Designing an antibody against a MafI family immunity protein

The surface this antibody Fv covers is a patch of helices and loops on a MafI family immunity protein from an unclassified Kribbella, mixing hydrophobic and charged side chains. Every structure and outcome here is a computer prediction, not a laboratory measurement.

Target sequence: MDGDTVQRLRMLAHSLWGRATHDSEAALGDSFDVRVADSLDLVAHGEPGVAFENLAQNVYEFDAPLTESEYRAFAEIGGSQVRARGVVSG

Starting design: VH: QVQLVESGGGLVKPGGSLRLSCAASGFTFSNSQMSWVRQAPGKGLEWVGRIRNNVNGYTTDYAAPVKGRFTFSRDDSKNTLYLQMSSLKTEDTALYYCTTYVWSPDSWNDLKDYWGQGTLVTVSS VL: DIQMTQSPSSLSASVGDRVTITCRASQSVNGKLNWYQQKPGKAPKFLIYATKYLAGGVPSRFRGSGSGTDFTLTISSLQPEDFATYYCQQNNYSTITFGQGTKVEIK

Co-folded model of the target and the binder:
């Protein structure tokens, strides 16, 4: 993953920080925000590919709503659509 | 440079009303979750409430002691957070801070908080 | 609301000491446990988020750990600038709560 793509991944994760989700914390263990922080830590330690895969998977598992720009960012970084519940305005 | 500046504090009698403002600059205010935190003299920190950003529906949550008496609002076009207080009690006497978290541009993987200087609210007969 | 209980309420320590502060939540906070530092007359400062990640500009002598309801802030070698009051905070639920604080004083 090149440096420009890594920066887009960081910005995507930053935009997802604090996202209101409909997850069940008891069923999933850690909260969505903890998972976002874990992905950012993987980027910082030279694992941006794993970070991206985990972020995309956690968006799906927590049913995190995405904006249109976030949906496009996932597609641009990964070259494929991210499975997401829906699009929020903003 | 991120800056938060509270204003509108003062002396008010029990049962009175007061409106606090928090002027923000140096970050994208419309993307931020904003909070109010208060601290009575010589006491610990007490969360008052929060207002989420547009993406999260501008939803608000309040601490139990203030629910129904305090109302948060924000004007993203003016980069300003508001706290409307009503039915004030002596136990609401505190220094009121506005605060937020921003991902630091100086450290790409670090979260950083910013606080204003606080504005003092005194509720006394 | 979630109650956050810190231990101890205060402690005295010398420069170079290892300091440990604990925080217990009345129910699981799913890793959304933060730590703050506050010096007299100053606004609080964010130290640790999501249990273990250092906030921007925080020295590596600070370490957070824990899970479920039990969490720890450790300062591996206390420095003169670390004498302050420390607060834990949970932000997992609709209401956010701070612990009552732990004052770290010079011995």
């Amino acid at each position: 993953m090149d440096g420009d793509t890594v920066q887009r991944l960081r910005m995507l994760a930053h935009s997802l920080w604090g996202r209101a989700t409909h997850d069940s914390e008891a069923a999933l263990g850690d909260s969505f925000d903890v998972r976002v922080a874990d992905s950012l830590d993987l980027v910082a330690h030279g694992e941006p590919g794993v970070a991206f895969e985990n972020l995309a998977q956690n968006v799906y598992e927590f049913d995190a709503p995405l904006t249109e720009s976030e949906y496009r960012a996932f597609a641009e970084i990964g070259g494929s659509q991210v499975r997401a519940r829906g699009v929020v305005s903003g | 440079q991120v800056q938060l500046v509270e204003s509108g504090g003062g002396l008010v009698k029990p049962g009175g009303s007061l409106r606090l403002s928090c002027a923000a600059s140096g970050f994208t205010f419309s993307n931020s979750q904003m909070s109010w935190v208060r601290q009575a003299p010589g006491k610990g920190l007490e969360w008052v409430g929060r207002i989420r950003n547009n993406v999260n529906g501008y939803t608000t949550d309040y601490a139990a002691p203030v629910k129904g008496r305090f109302t948060f609002s924000r004007d993203d076009s003016k980069n300003t957070l508001y706290l409307q207080m009503s039915s004030l009690k002596t136990e609401d006497t505190a220094l009121y801070y506005c605060t937020t978290y921003v991902w630091s541009p100086d450290s790409w993987n670090d979260l950083k908080d910013y606080w204003g200087q606080g504005t003092l609210v005194t509720v006394s007969s | 609301d979630i109650q956050m209980t810190q231990s101890p309420s205060s402690l005295s320590a010398s420069v170079g000491d290892r300091v440990t502060i604990t925080c217990r939540a009345s129910q699981s906070v799913n890793g959304k446990l933060n730590w703050y530092q506050q010096k007299p007359g100053k606004a609080p400062k964010f130290l640790i988020y999501a249990t273990k990640y250092l906030a921007g500009g925080v020295p590596s002598r600070f370490r957070g750990s824990g899970s479920g309801t039990d969490f720890t802030l450790t300062i591996s070698s206390l420095q003169p600038e670390d004498f302050a009051t420390y607060y834990c905070q949970q932000n997992n639920y609709s209401t956010i709560t701070f612990g009552q604080g732990t004052k770290v004083e010079i011995k």

Numbering is sequential along each chain. Residues marked heavy or light are the antibody's. Each trial is compared with the reference, the best design so far.

Trial 1. Heavy Leu111, in CDR-H3, rests against the target's loop residue Trp17. What does L111F do?

Result: It underperforms badly in silico, and the complex cannot be placed reliably. The larger, rigid ring may not fit where leucine does.

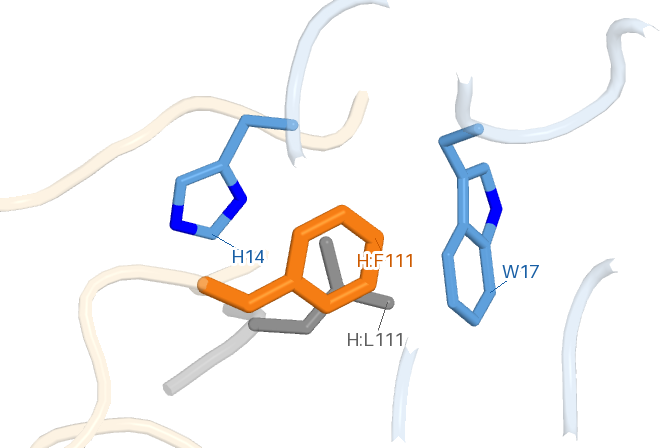
Heavy L111F beside target His14 and Trp17, with the old side chain gray, the new one orange and target residues blue. Dashes in these pictures mark polar contacts in a single prediction; the text goes by what most predictions agree on, which may be fewer bonds.

Trial 2. How does L111D fare at that same heavy-chain contact with target Trp17?

Result: It comes out far behind in the prediction, with no dependable binding geometry. A charged carboxylate is probably a poor substitute for leucine's hydrophobic surface.

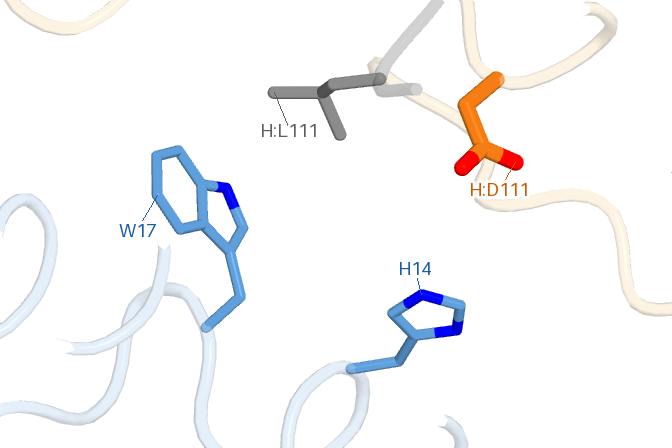
Heavy L111D, laid onto the reference pose, near target His14 and Trp17.

Trial 3. Heavy Asp113, in CDR-H3, makes no consistent target contact. What follows from D113S?

Result: The mutation is predicted to boost binding and joins the reference. Serine makes no consistent contact either, though light Asn30 now presses against target Ser31. The benefit may be indirect, through loop shape or reduced negative charge near an acidic target.

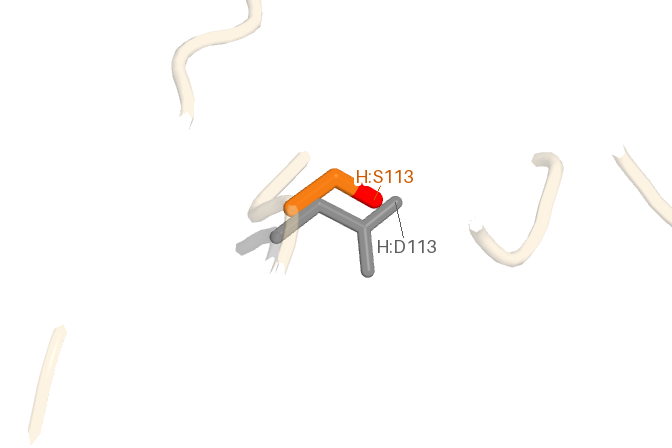
Heavy D113S, with no target residue close enough to draw.

Trial 4. Light Ala50, in CDR-L2, sits against Val34 on a target helix. What is the effect of A50T?

Result: Predicted binding drops sharply, and the pose becomes uncertain. Threonine's branched side chain may crowd a space suited to a methyl group.

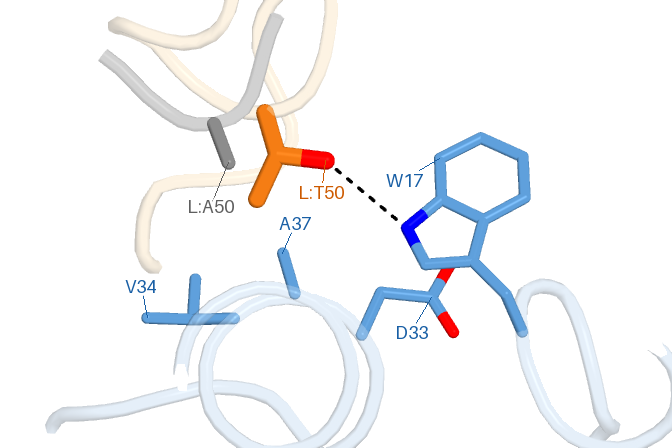
Light A50T among target Trp17, Asp33, Val34 and Ala37.

Trial 5. Light Lys32, in CDR-L1, touches target Ser31 and forms a salt bridge with target Asp33. What happens with K32P?

Result: The prediction is about level, so the reference stays. Proline meets target Val34, while light Asn30 loses its packing with target Asp30 and Ser31. The salt bridge appears replaceable.

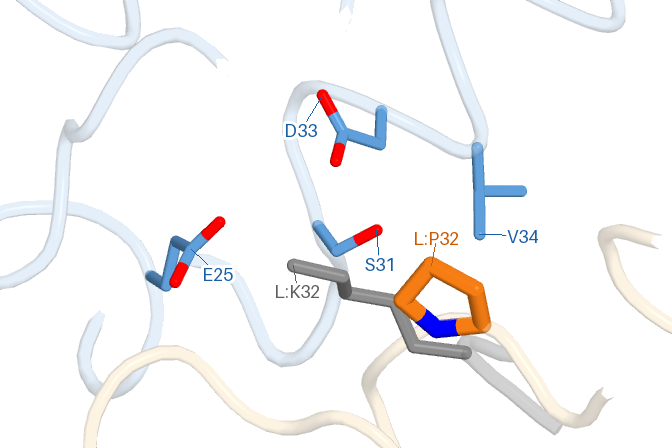
Light K32P near target Glu25, Ser31, Asp33 and Val34.

Trial 6. Heavy Asn109, in CDR-H3, only grazes target Asp41 and Ala44. How does N109V compare?

Result: The variant underperforms by a wide margin in silico and has no trustworthy pose. Such faint contacts do not explain this; asparagine may help shape the loop.

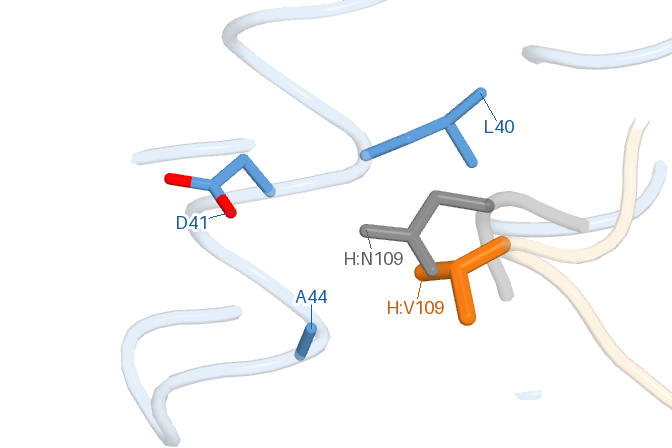
Heavy N109V beside target Leu40, Asp41 and Ala44.

Trial 7. Light Tyr49, a framework residue, lies against target Trp17. What does Y49N bring?

Result: It is predicted to diminish binding greatly, leaving the antibody's placement unclear. Small, polar asparagine probably cannot replace the ring's broad contact.

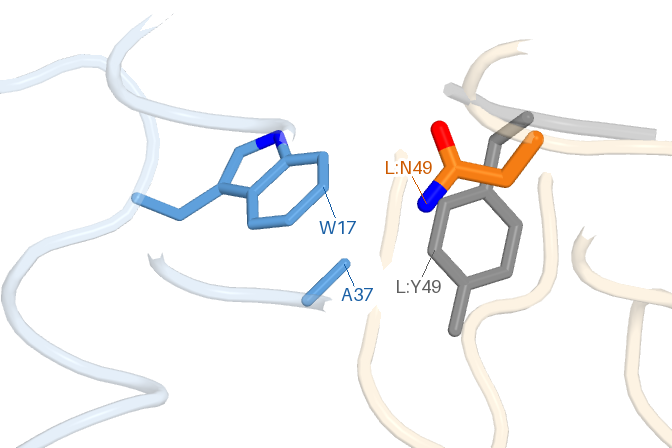
Light Y49N near target Trp17 and Ala37.

Trial 8. Light Asn92, in CDR-L3, brushes target Glu25 and Ser31. What comes of N92Y?

Result: This design outperforms the reference in silico and replaces it. Tyrosine nestles against target Glu25, Asp30 and Ser31 and hydrogen-bonds to the backbones of Glu25 and Asp30, while its own backbone bonds to target His22. Light Lys32 gains a salt bridge with target Glu25. The long ring and its hydroxyl seem to fill an underused space, outweighing contacts lost by heavy Asn56 and light Asn30.

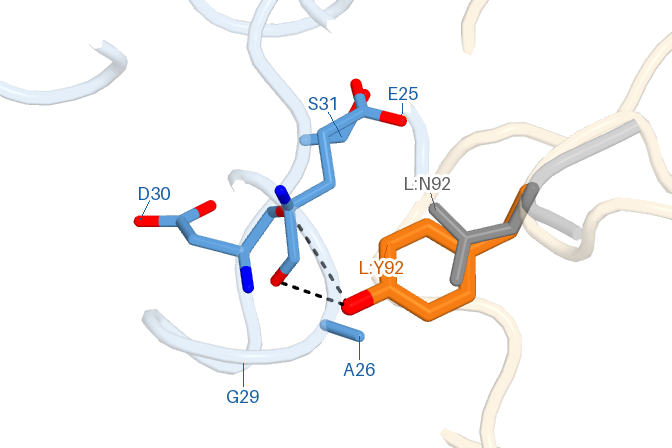
Light N92Y among target Glu25, Ala26, Gly29, Asp30 and Ser31.

Trial 9. Light Tyr53, in CDR-L2, covers Ala37 and Asp41 on a target helix and hydrogen-bonds to target Asp38. How does Y53Q fare?

Result: It falls far behind in the prediction, without a reliable pose. Glutamine can form hydrogen bonds, but likely lacks the flat surface needed along this helix.

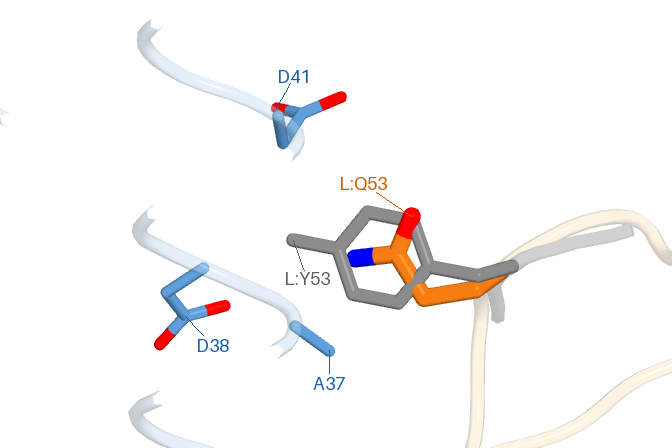
Light Y53Q beside target Ala37, Asp38 and Asp41.

Trial 10. Light Tyr49 now contacts both target Trp17 and Ala37. What happens with Y49R?

Result: Predicted binding is much diminished, and no convincing arrangement emerges. Together with the asparagine trial, this suggests that the site wants an aromatic ring, for which length and charge are no substitute.

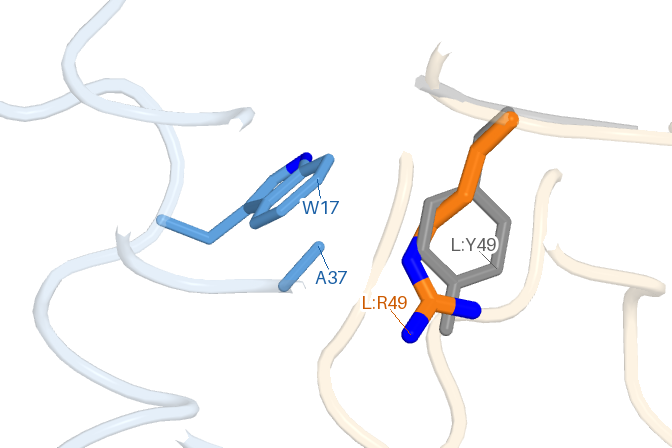
Light Y49R, laid onto the reference pose, near target Trp17 and Ala37.

Trial 11. Heavy Val55, in CDR-H2, leans on the target's loop residues Arg19, Pro65 and Thr67. What does V55A do?

Result: In silico, it underperforms severely. Alanine only skims target Arg19 and Thr67, so valine's two extra carbons probably supply important packing.

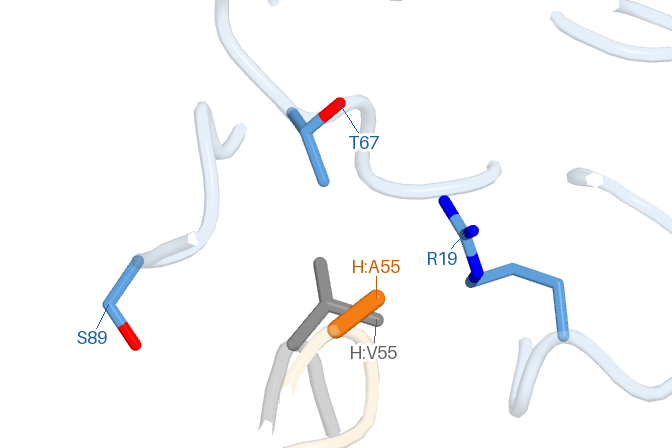
Heavy V55A, with the old binder laid onto the new pose, near target Arg19, Thr67 and Ser89.

Trial 12. Light Gly31, in CDR-L1, makes glancing contact with target Val34. What follows from G31S?

Result: Predicted binding is essentially unchanged, and glycine stays. Serine sits more fully against target Val34, apparently fitting without adding much.

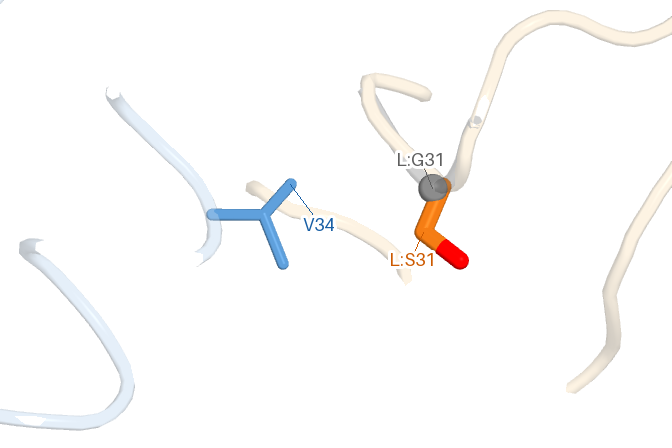
Light G31S beside target Val34.

Trial 13. Light Lys32 now touches target Ser31 and forms salt bridges with target Glu25 and Asp33. What is the effect of K32A?

Result: The variant comes out ahead in the prediction and becomes the reference. Alanine lightly touches target Ser31 and Val34, and heavy Ser107 gains a backbone hydrogen bond to target His14. As with proline, the lysine proves dispensable; removing its bulk may let the interface settle differently.

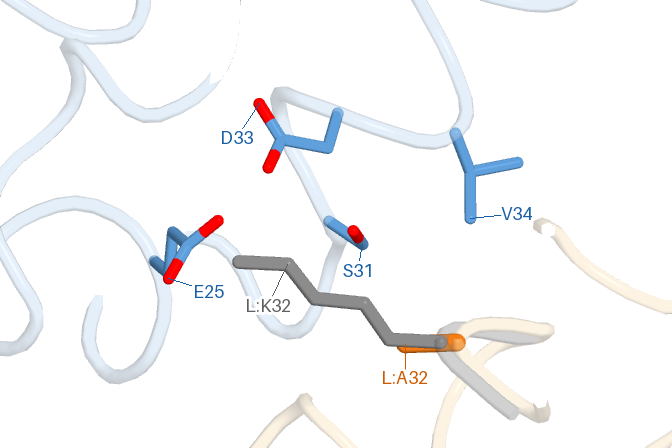
Light K32A near target Glu25, Ser31, Asp33 and Val34.

Trial 14. Light Tyr92 lies against target Glu25, Asp30 and Ser31, bonding to the first two through their backbones. How does Y92R compare?

Result: It is predicted to diminish binding. Arginine forms salt bridges with target Asp23 and Glu25 but gives up tyrosine's backbone bonds and its packing with target Asp30 and Ser31. Several heavy-chain hydrogen bonds also shift or vanish. Charge pairing seems worth less here than the ring's fit.

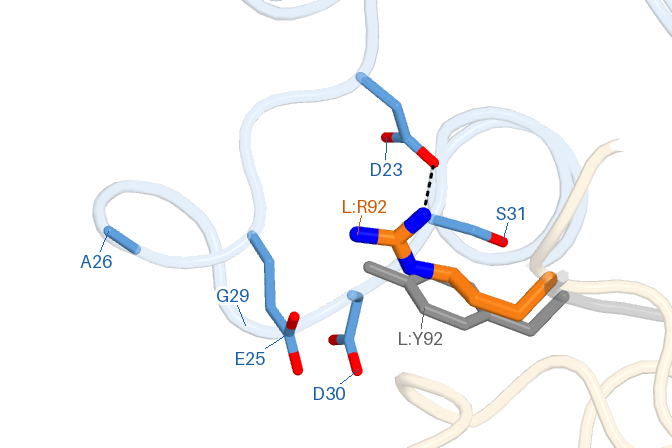
Light Y92R among target Asp23, Glu25, Asp30 and Ser31.

Trial 15. Light Gly31 still only grazes target Val34. What does G31D bring?

Result: The prediction puts it far behind. Aspartate contacts target Val34 and forms a salt bridge with target Arg35, but heavy Arg52 and Asn56 lose hydrogen bonds to the target backbone from Gly18 to Ala20, with Asn56 moving to Ala20. Since serine is tolerated, aspartate's charge or extra size may disturb the docking.

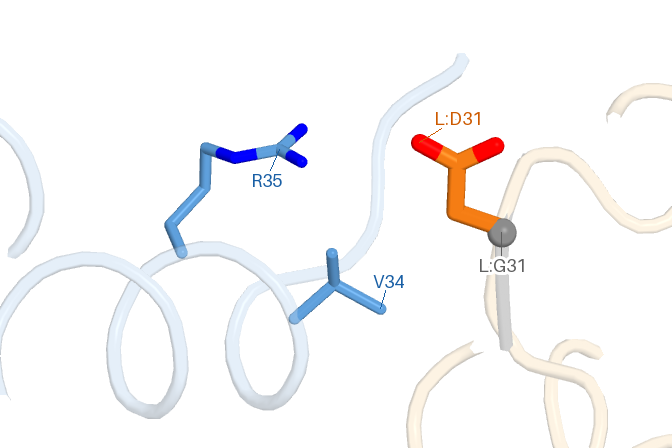
Light G31D beside target Val34 and Arg35.

Trial 16. Light Lys52, in CDR-L2, just reaches target Asp38. What happens with K52H?

Result: It underperforms greatly in silico. Histidine keeps no consistent target contact. Heavy Arg52 and Asn56 lose their bonds to that same backbone stretch, although heavy Trp108 and light Asn30 gain some packing. Lysine's charge may help orient the antibody near the acidic helix.

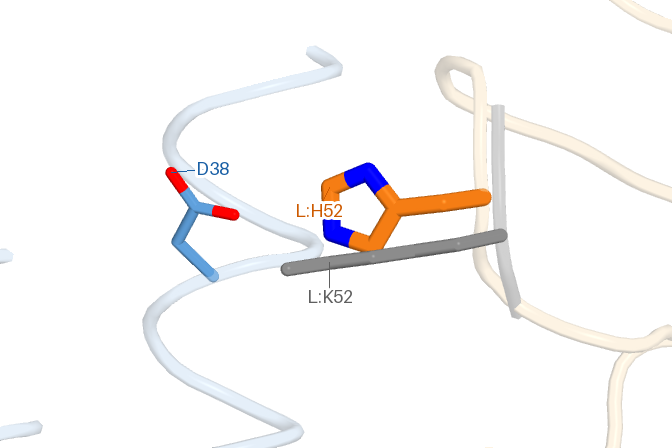
Light K52H near target Asp38.

The best design overall is that of trial 13, carrying heavy D113S, light N92Y and light K32A. It comes out far ahead of the start in the prediction, with a confidently modelled interface.

Final design: VH: QVQLVESGGGLVKPGGSLRLSCAASGFTFSNSQMSWVRQAPGKGLEWVGRIRNNVNGYTTDYAAPVKGRFTFSRDDSKNTLYLQMSSLKTEDTALYYCTTYVWSPDSWNDLKSYWGQGTLVTVSS VL: DIQMTQSPSSLSASVGDRVTITCRASQSVNGALNWYQQKPGKAPKFLIYATKYLAGGVPSRFRGSGSGTDFTLTISSLQPEDFATYYCQQNYYSTITFGQGTKVEIK

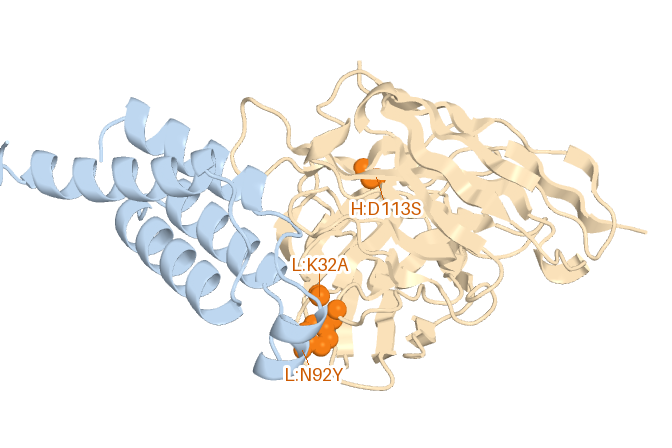
The final complex, with the target pale blue, the binder pale orange and side chains that differ from the start as orange spheres.

The predictions favor close hydrophobic packing around target Trp17, from leucine at heavy 111 and tyrosine at light 49. Heavy Trp103 and Trp108, never mutated here, extend that packing to target Arg10, His14 and Leu40. Along the helix bearing target Val34, they favor small alanine at light 50, tyrosine at light 53 and lysine at light 52. Target Arg19 and Thr67 suit valine at heavy 55, with heavy Arg52 and Asn56 bonding to the nearby backbone. Target Glu25, Asp30 and Ser31 suit tyrosine at light 92.

The predictions also favor alanine at light 32, glycine or serine at light 31, asparagine at heavy 109 and serine at heavy 113. They argue against swapping the interface tyrosines for flexible polar residues, altering the snug aliphatic contacts, or adding charge merely to form a salt bridge.